# Side-chain swaps in an antibody Fv against ThiS

The target is the thiamine biosynthesis protein ThiS from Vibrio.

Target sequence: MNEVVVTINDKLTNIGMESSLIEVLDEQGIPSEGCAIALNNKVIPKSKWNTIQIQKGDTLSVFRAIAGG

Starting Fv, numbered sequentially along each chain: VH: QVELVQSGAEVKKPGESLKISCKGSGYTSDYYKDGWVRQAPGKGLEWMGEIIPIFGTTEYSPSFQGQVTISADKSISTAYLQWSSLKASDTAMYYCARGLLWDDYFEYWGQGTLVTVSS VL: DIALTQPASVSGSPGQSITISCTGTSSDGDGLDYVSWYQQHPGKAPKLMIYEASKRASGVSNRFSGSKSGNTASLTISGLQAEDEADYYCSSPGDSDNSLVFGGGTKLTVL

Backbone model:
């Protein structure tokens, strides 16, 4: 099986096996600028997005930063 | 303009407690982190740790884990650094710094709080 | 965690260019993409000069530039001026998810 199931903003989502966090964002069409990302309730800094591997059952929360708040 | 204003200089004795503050203004995003940086007299910068007030999560340098407590009150845009029992080796300048969660740098810096601990 | 090594001091004459190095212990090629540089005048807070290896912070003169090659990042100051005399620190994300590491600092003297 080349896909695993994760949760992104409370939605079950199929992603490619061995995908990095940045690859998941690209696959899901999530812009990388102006977003805060939490993986399993831990904020992941941008410098780690290309090295963090997403695993089966992971929970990803995407928070879009908007100017002014 | 974004501004970070730190509490005033402190002169303390070993064994005393201390809590210093860093109040931000003009910053319009809730998605920020506040870091604390130590600079001993004549020495370089040392990252002590940081807090993300919107999530209430902290991270500490291994060198400072268990030595200080970092906290925040998001409602007044203020971060805190505190010691339960100061040592003479805690004599240093302490800077707060603020940046966005996703950045690996701090764009805004407070003026520093000089802490002197002498016997 | 990664360690960042800087020369203790560098010097130059007004109008010249100087370069300050920051060498990491990691050699994976991506580690220094997120190096930042800070300037600190005596008695003042650090000021962000460069972020993400080569991007200038707002309001920073184009005399300041950053680059990287391998496991070494460089800050270059062209047209050296007396006001550039300060301490300079590089920083990089550490090995853990949310840590930050500073280099030991470099004192720039303008002769």
């Amino acid at each position: 099986m080349n896909e695993v199931v994760v949760t992104i903003n409370d939605k079950l989502t199929n992603i490619g096996m061995e995908s990095s966090l940045i690859e998941v964002l690209d696959e899901q069409g999530i812009p990388s600028e102006g977003c805060a990302i939490a993986l399993n309730n831990k904020v992941i800094p941008k410098s780690k997005w290309n090295t963090i591997q997403i695993q089966k059952g992971d929970t990803l929360s995407v928070f879009r930063a908007i100017a002014g708040g | 303009q974004v501004e970070l204003v730190q509490s005033g200089a402190e002169v303390k004795k070993p064994g005393e407690s201390l809590k210093i503050s860093c109040k931000g203004s003009g910053y319009t995003s809730d998605y920020y982190k506040d870091g604390w940086v130590r600079q001993a007299p004549g020495k370089g910068l040392e990252w002590m740790g940081e807090i993300i007030p919107i999530f209430g999560t902290t991270e500490y340098s291994p060198s400072f884990q268990g030595q200080v407590t970092i906290s925040a009150d998001k409602s007044i845009s203020t971060a805190y650094l505190q010691w339960s029992s100061l040592k003479a080796s805690d004599t240093a300048m302490y800077y707060c710094a603020r940046g966005l969660l996703w950045d690996d740098y701090f764009e805004y810096w407070g003026q520093g709080t000089l802490v002197t601990v002498s016997s | 965690d990664i360690a960042l090594t800087q020369p203790a001091s560098v010097s130059g004459s007004p109008g010249q260019s100087i370069t300050i190095s920051c060498t990491g212990t990691s050699s994976d090629g991506d580690g220094l993409d997120y190096v930042s540089w800070y300037q600190q005048h005596p008695g003042k807070a650090p000021k962000l000069m460069i972020y993400e290896a080569s991007k200038r912070a707002s309001g920073v003169s184009n005399r300041f530039s950053g680059s990287k090659s391998g496991n070494t990042a460089s800050l270059t100051i062209s047209g050296l001026q007396a006001e550039d005399e300060a301490d300079y620190y590089c920083s990089s994300p550490g090995d853990s998810d949310n840590s930050l590491v500073f280099g030991g600092g470099t004192k720039l003297t303008v002769l």

Every structure and effect described here comes from a predictive model, and none has been measured.

## The light-chain CDR3 and other loop contacts

With light-chain D95Q in place, predicted binding is about the same as for the starting design, which serves as the reference until a candidate improves on it. Asp95, in CDR3, only grazes target Lys48, and glutamine does likewise. The negative charge appears to contribute little at so marginal a contact.

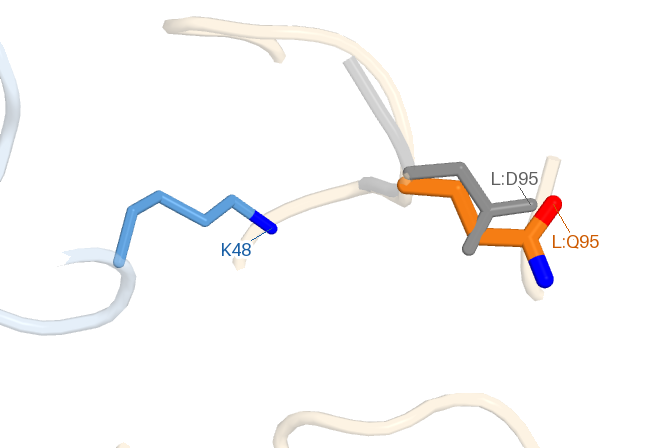
Light-chain D95Q beside target Lys48, with the old side chain in gray, the new one in orange and the target in blue. In every panel, a dashed line is a polar contact in that particular model; the text counts only contacts that most of the models share.

As a variant of the reference, light-chain G94E is predicted to be an equally effective binder. Gly94 hydrogen-bonds to target Lys48 through its backbone, and glutamate keeps that bond. A main-chain interaction can survive a change of side chain as long as the loop holds its shape.

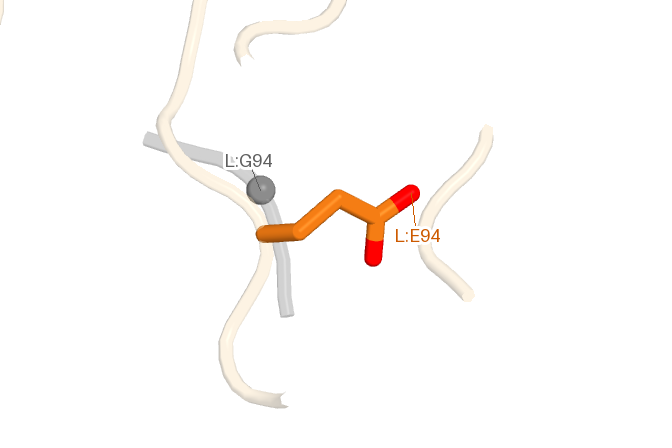
Light-chain G94E, with no target residue near enough to be drawn.

Pairing heavy-chain D104T with light-chain D97I makes the modelled Fv bind no differently. In the reference, heavy-chain Asp104 hydrogen-bonds to the backbone and side chain of target Ser47, while light-chain Asp97 lies against target Lys42 and forms a salt bridge with it. Neither replacement can be placed reliably, and the pair cannot distinguish two harmless swaps from two that cancel.

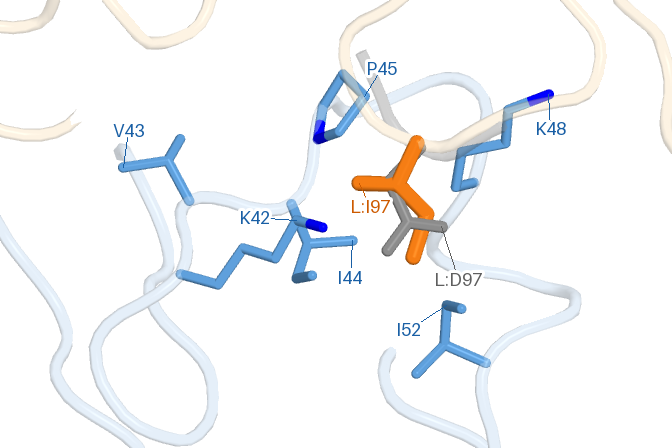
Light-chain D97I, one swap of the pair, with target Lys42, Ile44, Pro45 and their neighbours.

After light-chain P93Q, the computed affinity is essentially the same. Pro93 rests against target Ser47, but the position of the glutamine is uncertain. The rigid proline ring seems dispensable, although the contacts do not show why.

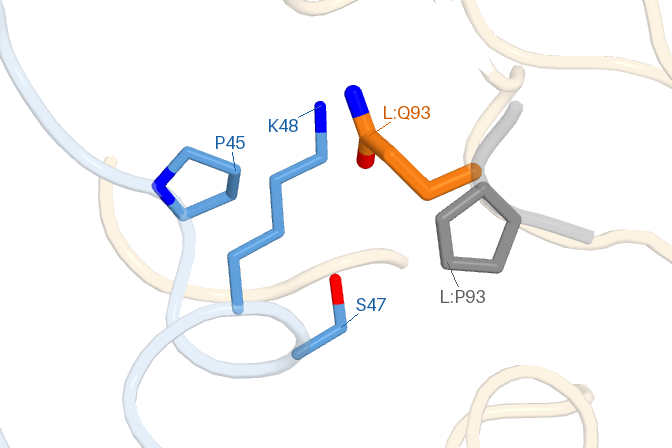
Light-chain P93Q with target Pro45, Ser47 and Lys48.

When heavy-chain T28L is present, the hold on the target is expected to stay much as it is. Thr28, in CDR1, touches target Gly68 near the end of that chain, and the larger leucine has no well-defined placement. The starting design remains the reference.

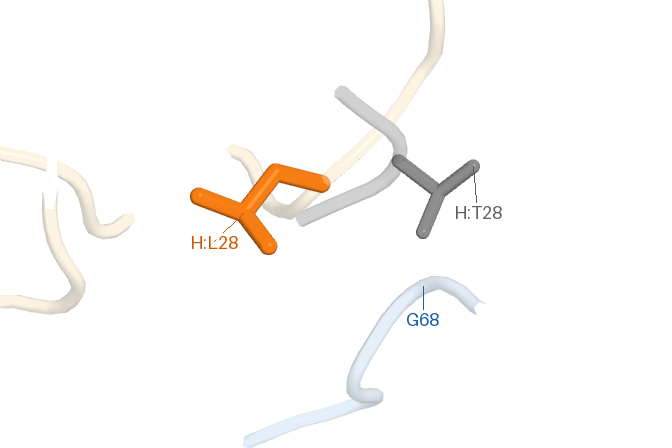
Heavy-chain T28L beside target Gly68.

## The CDR3 loops around target Lys46 to Lys48

Heavy-chain D103E seems to help binding in the prediction. Asp103 has no lasting contact with the target, whereas Glu103 forms a salt bridge with target Lys46. The adjacent heavy-chain Trp102 also comes to rest against that lysine. Both acids carry the same charge, so the likely benefit is reach: glutamate's extra methylene lets its carboxylate meet the lysine's amino group. This candidate becomes the reference.

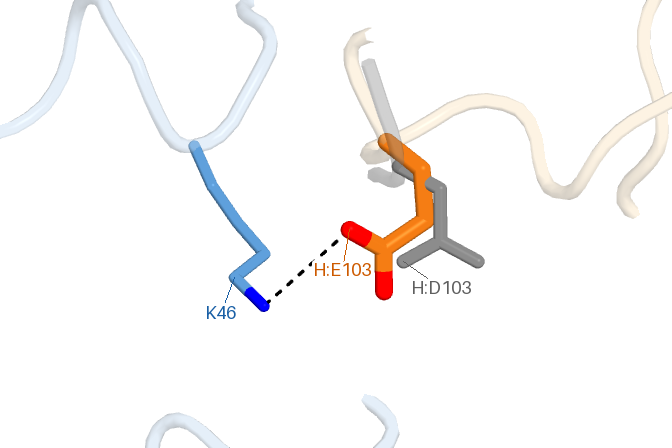
Heavy-chain D103E beside target Lys46.

With heavy-chain D104T in place, now as a single swap, predicted binding is weaker than for the reference. Threonine touches target Ser47 but loses the hydrogen bonds that aspartate makes to it. Heavy-chain Trp102 also trades its contact with target Lys46 for one with Gly34, and heavy-chain Glu59 gains a salt bridge to target Lys42. These gains apparently fail to cover the losses, suggesting that a carboxylate suits the serine better than a short, branched alcohol does. Asp104 stays.

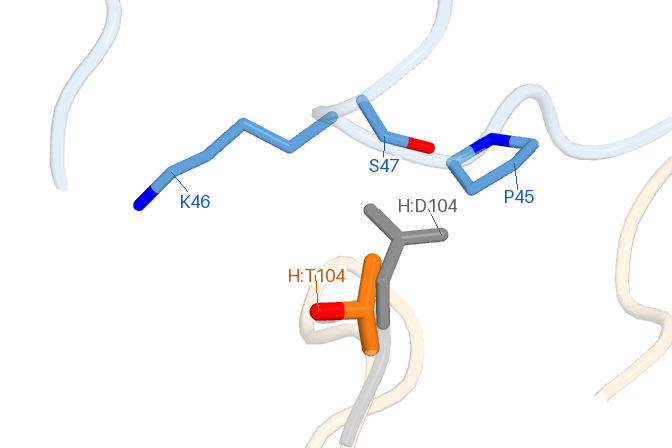
Heavy-chain D104T with target Pro45, Lys46 and Ser47.

The light-chain S96F variant is modelled as about as good a binder as the reference. Ser96 just brushes target Lys48, and phenylalanine finds no consistent partner. A large hydrophobic ring generally needs a surface to bury itself against, and the target seems to offer none here.

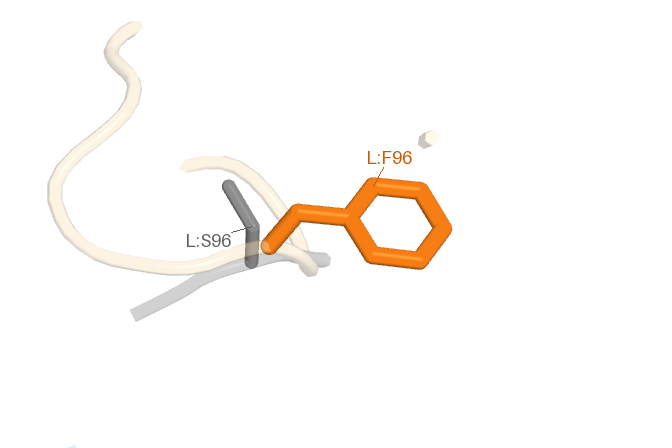
Light-chain S96F, with no target residue within drawing distance.

Heavy-chain W102G makes the Fv bind the target better in the model. Trp102 lies against target Cys35, Ala36, Lys46 and Ala65, and its backbone hydrogen-bonds to that of Lys46. Glycine keeps only the backbone bond, and the salt bridge from heavy-chain Glu103 to target Lys46 also goes. Elsewhere, heavy-chain Leu100 gains contact with target Ala67 and light-chain Lys55 pairs with target Glu33, although that glutamate now lies near the like charge of light-chain Glu52.

These mixed changes do not fully explain the gain. One possibility is that a smaller, more flexible residue lets the surrounding loops settle better on the target. The candidate, carrying both D103E and W102G, becomes the reference.

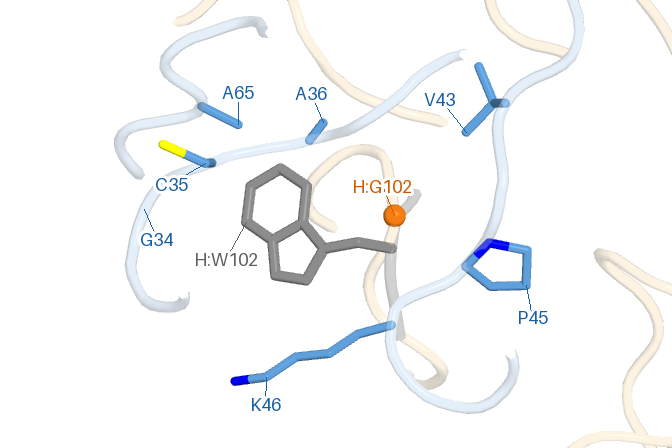
Heavy-chain W102G with target Cys35, Ala36, Lys46, Ala65 and nearby residues.

After light-chain D95N, the predicted affinity is about the same. Asparagine skims target Lys48 as aspartate does, and light-chain Asp97 picks up a contact with target Pro45. As with glutamine earlier, replacing the acid at position 95 with a neutral amide has little effect.

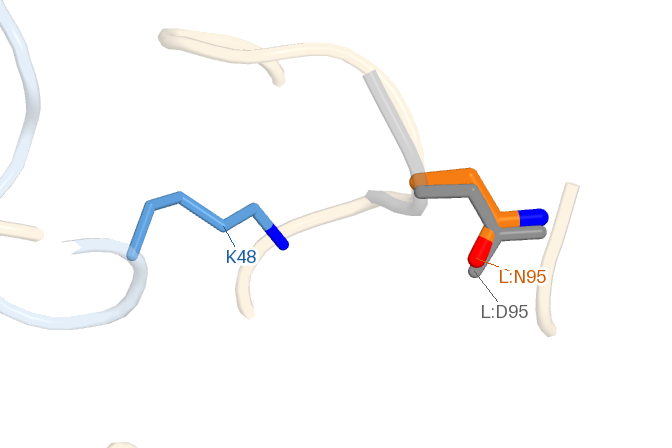
Light-chain D95N beside target Lys48.

Given heavy-chain L100Y, the Fv's grip is expected to hold steady. Leu100 contacts target Ala65 and Ala67, while tyrosine lies against Ile66 instead. Light-chain Asp97 gains contact with target Pro45, and light-chain Glu52 is no longer close to target Glu33. One nonpolar contact seems to substitute for another without net benefit, so leucine is retained.

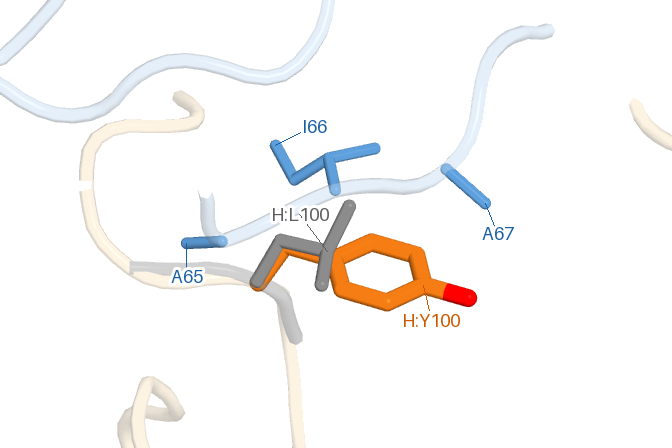
Heavy-chain L100Y with target Ala65, Ile66 and Ala67.

Light-chain S96R looks neutral for predicted binding. Despite its length and charge, arginine has only the same glancing contact with target Lys48 as serine. Heavy-chain Thr28 gains a hydrogen bond to the backbone of target Gly68, and light-chain Asp97 meets target Pro45, with no evident advantage. Position 96 accepts both an aromatic and a basic residue, as befits a site on the rim.

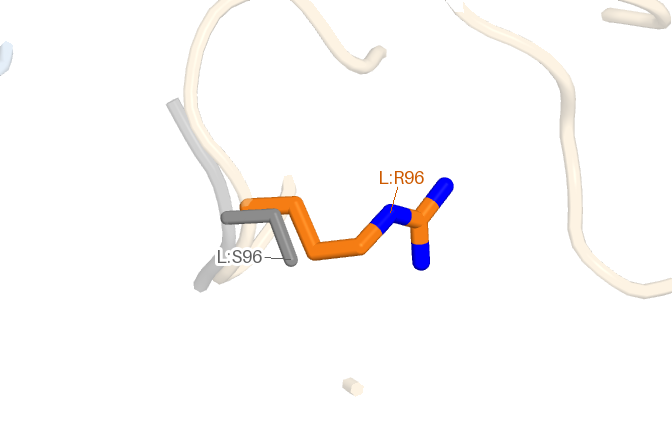
Light-chain S96R, with no target residue close enough to appear.

## The light-chain CDR1 and the patch around target Lys42

With light-chain Y34E in place, predicted binding is far weaker than for the reference. Tyr34 lies against target Lys46 and Ser47, and the glutamate cannot be positioned with confidence. An acid might seem a natural partner for the lysine, but it lacks the broad ring that can cover the nonpolar part of a lysine side chain. Loss of that packing is a plausible cause.

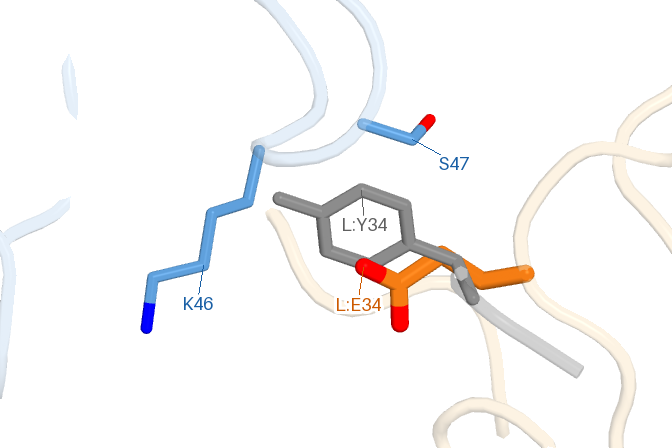
Light-chain Y34E with target Lys46 and Ser47.

As a variant of the reference, the candidate combining light-chain Y34V and D97Y is predicted to be a much weaker binder. Val34 still touches target Ser47 but no longer reaches Lys46. Tyr97 gives up the salt bridge to target Lys42 and spreads across Lys42, Ile44, Pro45, Lys48 and Ile52. Light-chain Pro93 and Asn98 lose their packing against target Ser47 and Pro45, respectively.

A longer list of contacts at one position is thus no guarantee of a better design. Neither swap is isolated here, though a second large drop on replacing Tyr34 fits the idea that its ring matters.

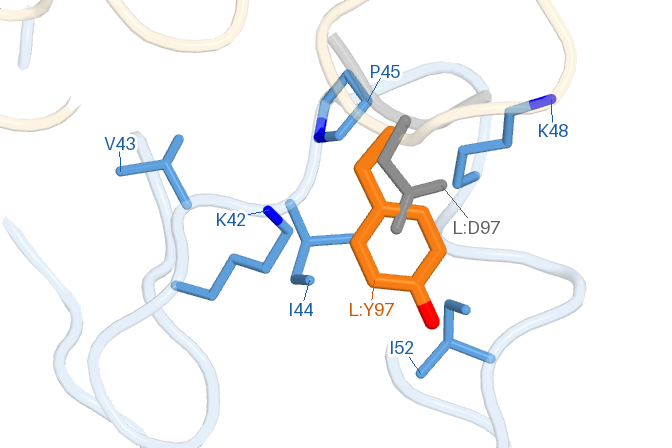
Light-chain D97Y, one swap of the pair, with target Lys42, Ile44, Pro45, Lys48 and Ile52.

Together, heavy-chain F55L and light-chain D97I make the modelled Fv bind better. In the heavy-chain CDR2, Phe55 contacts target Val43 and Phe63, whereas leucine sits against Asn41. Light-chain Ile97 replaces the salt bridge to target Lys42 with packing against Lys42 and Ile44, a reasonable setting for an aliphatic side chain.

Elsewhere, heavy-chain Glu103 regains its salt bridge to target Lys46 and heavy-chain Tyr31 meets target Ile66, while heavy-chain Asp104 loses its bond to the backbone of target Ser47. The gain cannot be assigned to either swap alone, and both pass into the new reference.

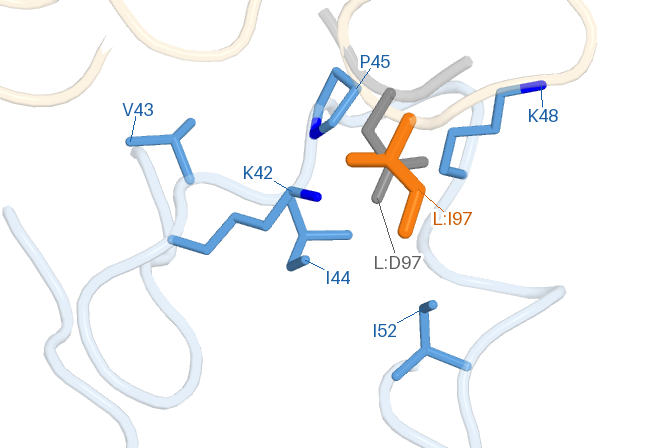
Light-chain D97I, one swap of the pair, with target Lys42, Ile44 and surrounding residues.

After light-chain D30K, the computed affinity is much the same. Both aspartate and lysine make only slight contact with target Asn50. Tolerance of a full charge reversal suggests that this CDR1 position contributes little to the interface.

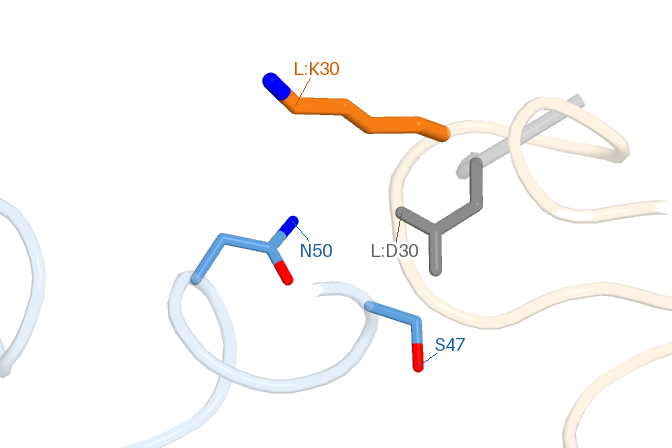
Light-chain D30K with target Ser47 and Asn50.

With light-chain I97T present, the hold on the target is expected neither to tighten nor to loosen. Threonine keeps the contact with target Lys42 but loses the one with Ile44. That contact therefore seems inessential, and a smaller, more polar residue with the same branching serves about as well. The reference keeps Ile97.

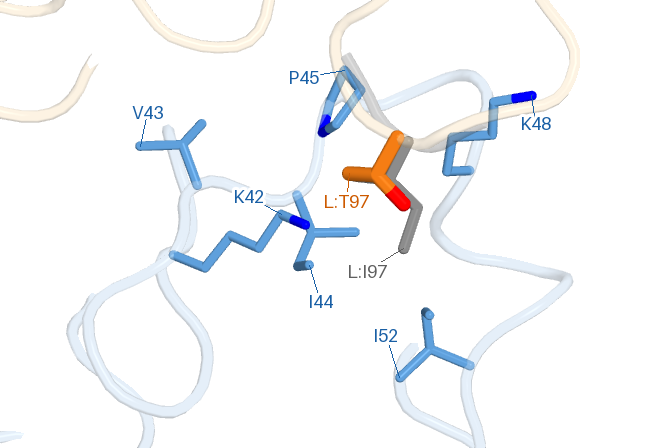
Light-chain I97T with target Lys42, Ile44 and their neighbours.

Light-chain N98D appears to leave predicted binding unchanged. Asn98 hydrogen-bonds to the backbone of target Val43, while aspartate forms a salt bridge with target Lys42 instead. Light-chain Asp30 gains a hydrogen bond to target Asn50, and heavy-chain Tyr31 loses contact with target Ile66. The exchanges seem to balance, and Asn98 stays.

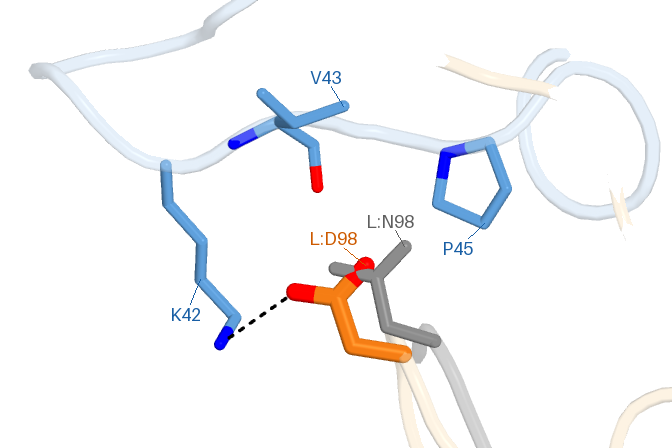
Light-chain N98D with target Lys42, Val43 and Pro45.

## The interface as a whole

The best design of the series carries heavy-chain F55L, W102G and D103E with light-chain D97I. It is predicted to bind far better than the starting Fv, and its interface is modelled with moderate confidence.

Final Fv: VH: QVELVQSGAEVKKPGESLKISCKGSGYTSDYYKDGWVRQAPGKGLEWMGEIIPILGTTEYSPSFQGQVTISADKSISTAYLQWSSLKASDTAMYYCARGLLGEDYFEYWGQGTLVTVSS VL: DIALTQPASVSGSPGQSITISCTGTSSDGDGLDYVSWYQQHPGKAPKLMIYEASKRASGVSNRFSGSKSGNTASLTISGLQAEDEADYYCSSPGDSINSLVFGGGTKLTVL

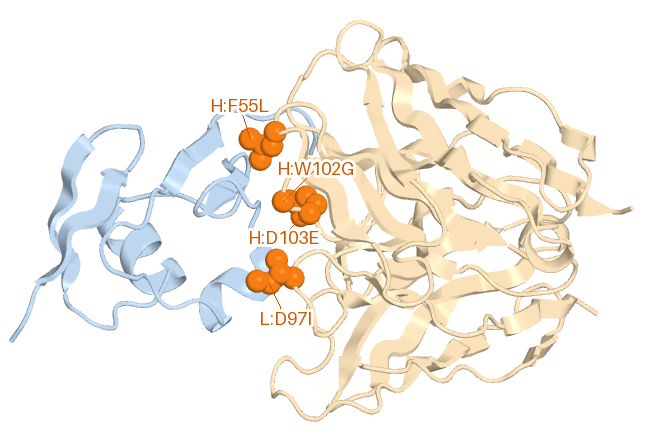
The whole final complex, with the target in pale blue, the binder in pale orange and side chains that differ from the start as orange spheres.

The predictions favor a binder that surrounds target Lys46 and Ser47. Light-chain Tyr34 lays an aromatic ring against both, heavy-chain Asp104 hydrogen-bonds to the serine, and heavy-chain Glu103 and light-chain Glu52 pair with the lysine. Glutamate is preferred to aspartate at heavy-chain 103, at least when compared alongside Trp102. At heavy-chain 102 itself, glycine is preferred to tryptophan and still supplies the backbone bond to the lysine.

Mostly nonpolar contacts flank this centre. Heavy-chain Ile52 and Leu101 cover target Val43, heavy-chain Tyr31 meets target Phe63 and Ile66, and heavy-chain Leu100 meets target Ala67. Near target Asn41 and Lys42, the model favors heavy-chain Leu55 together with a compact, branched residue, isoleucine or threonine, at light-chain 97.

The changes to avoid, on these predictions, are replacing light-chain Tyr34 with a small or acidic residue and giving up the hydrogen bonding of heavy-chain Asp104. Little is expected from altering charge or bulk at light-chain 30, 94, 95 or 96, where the side chains hardly engage the target.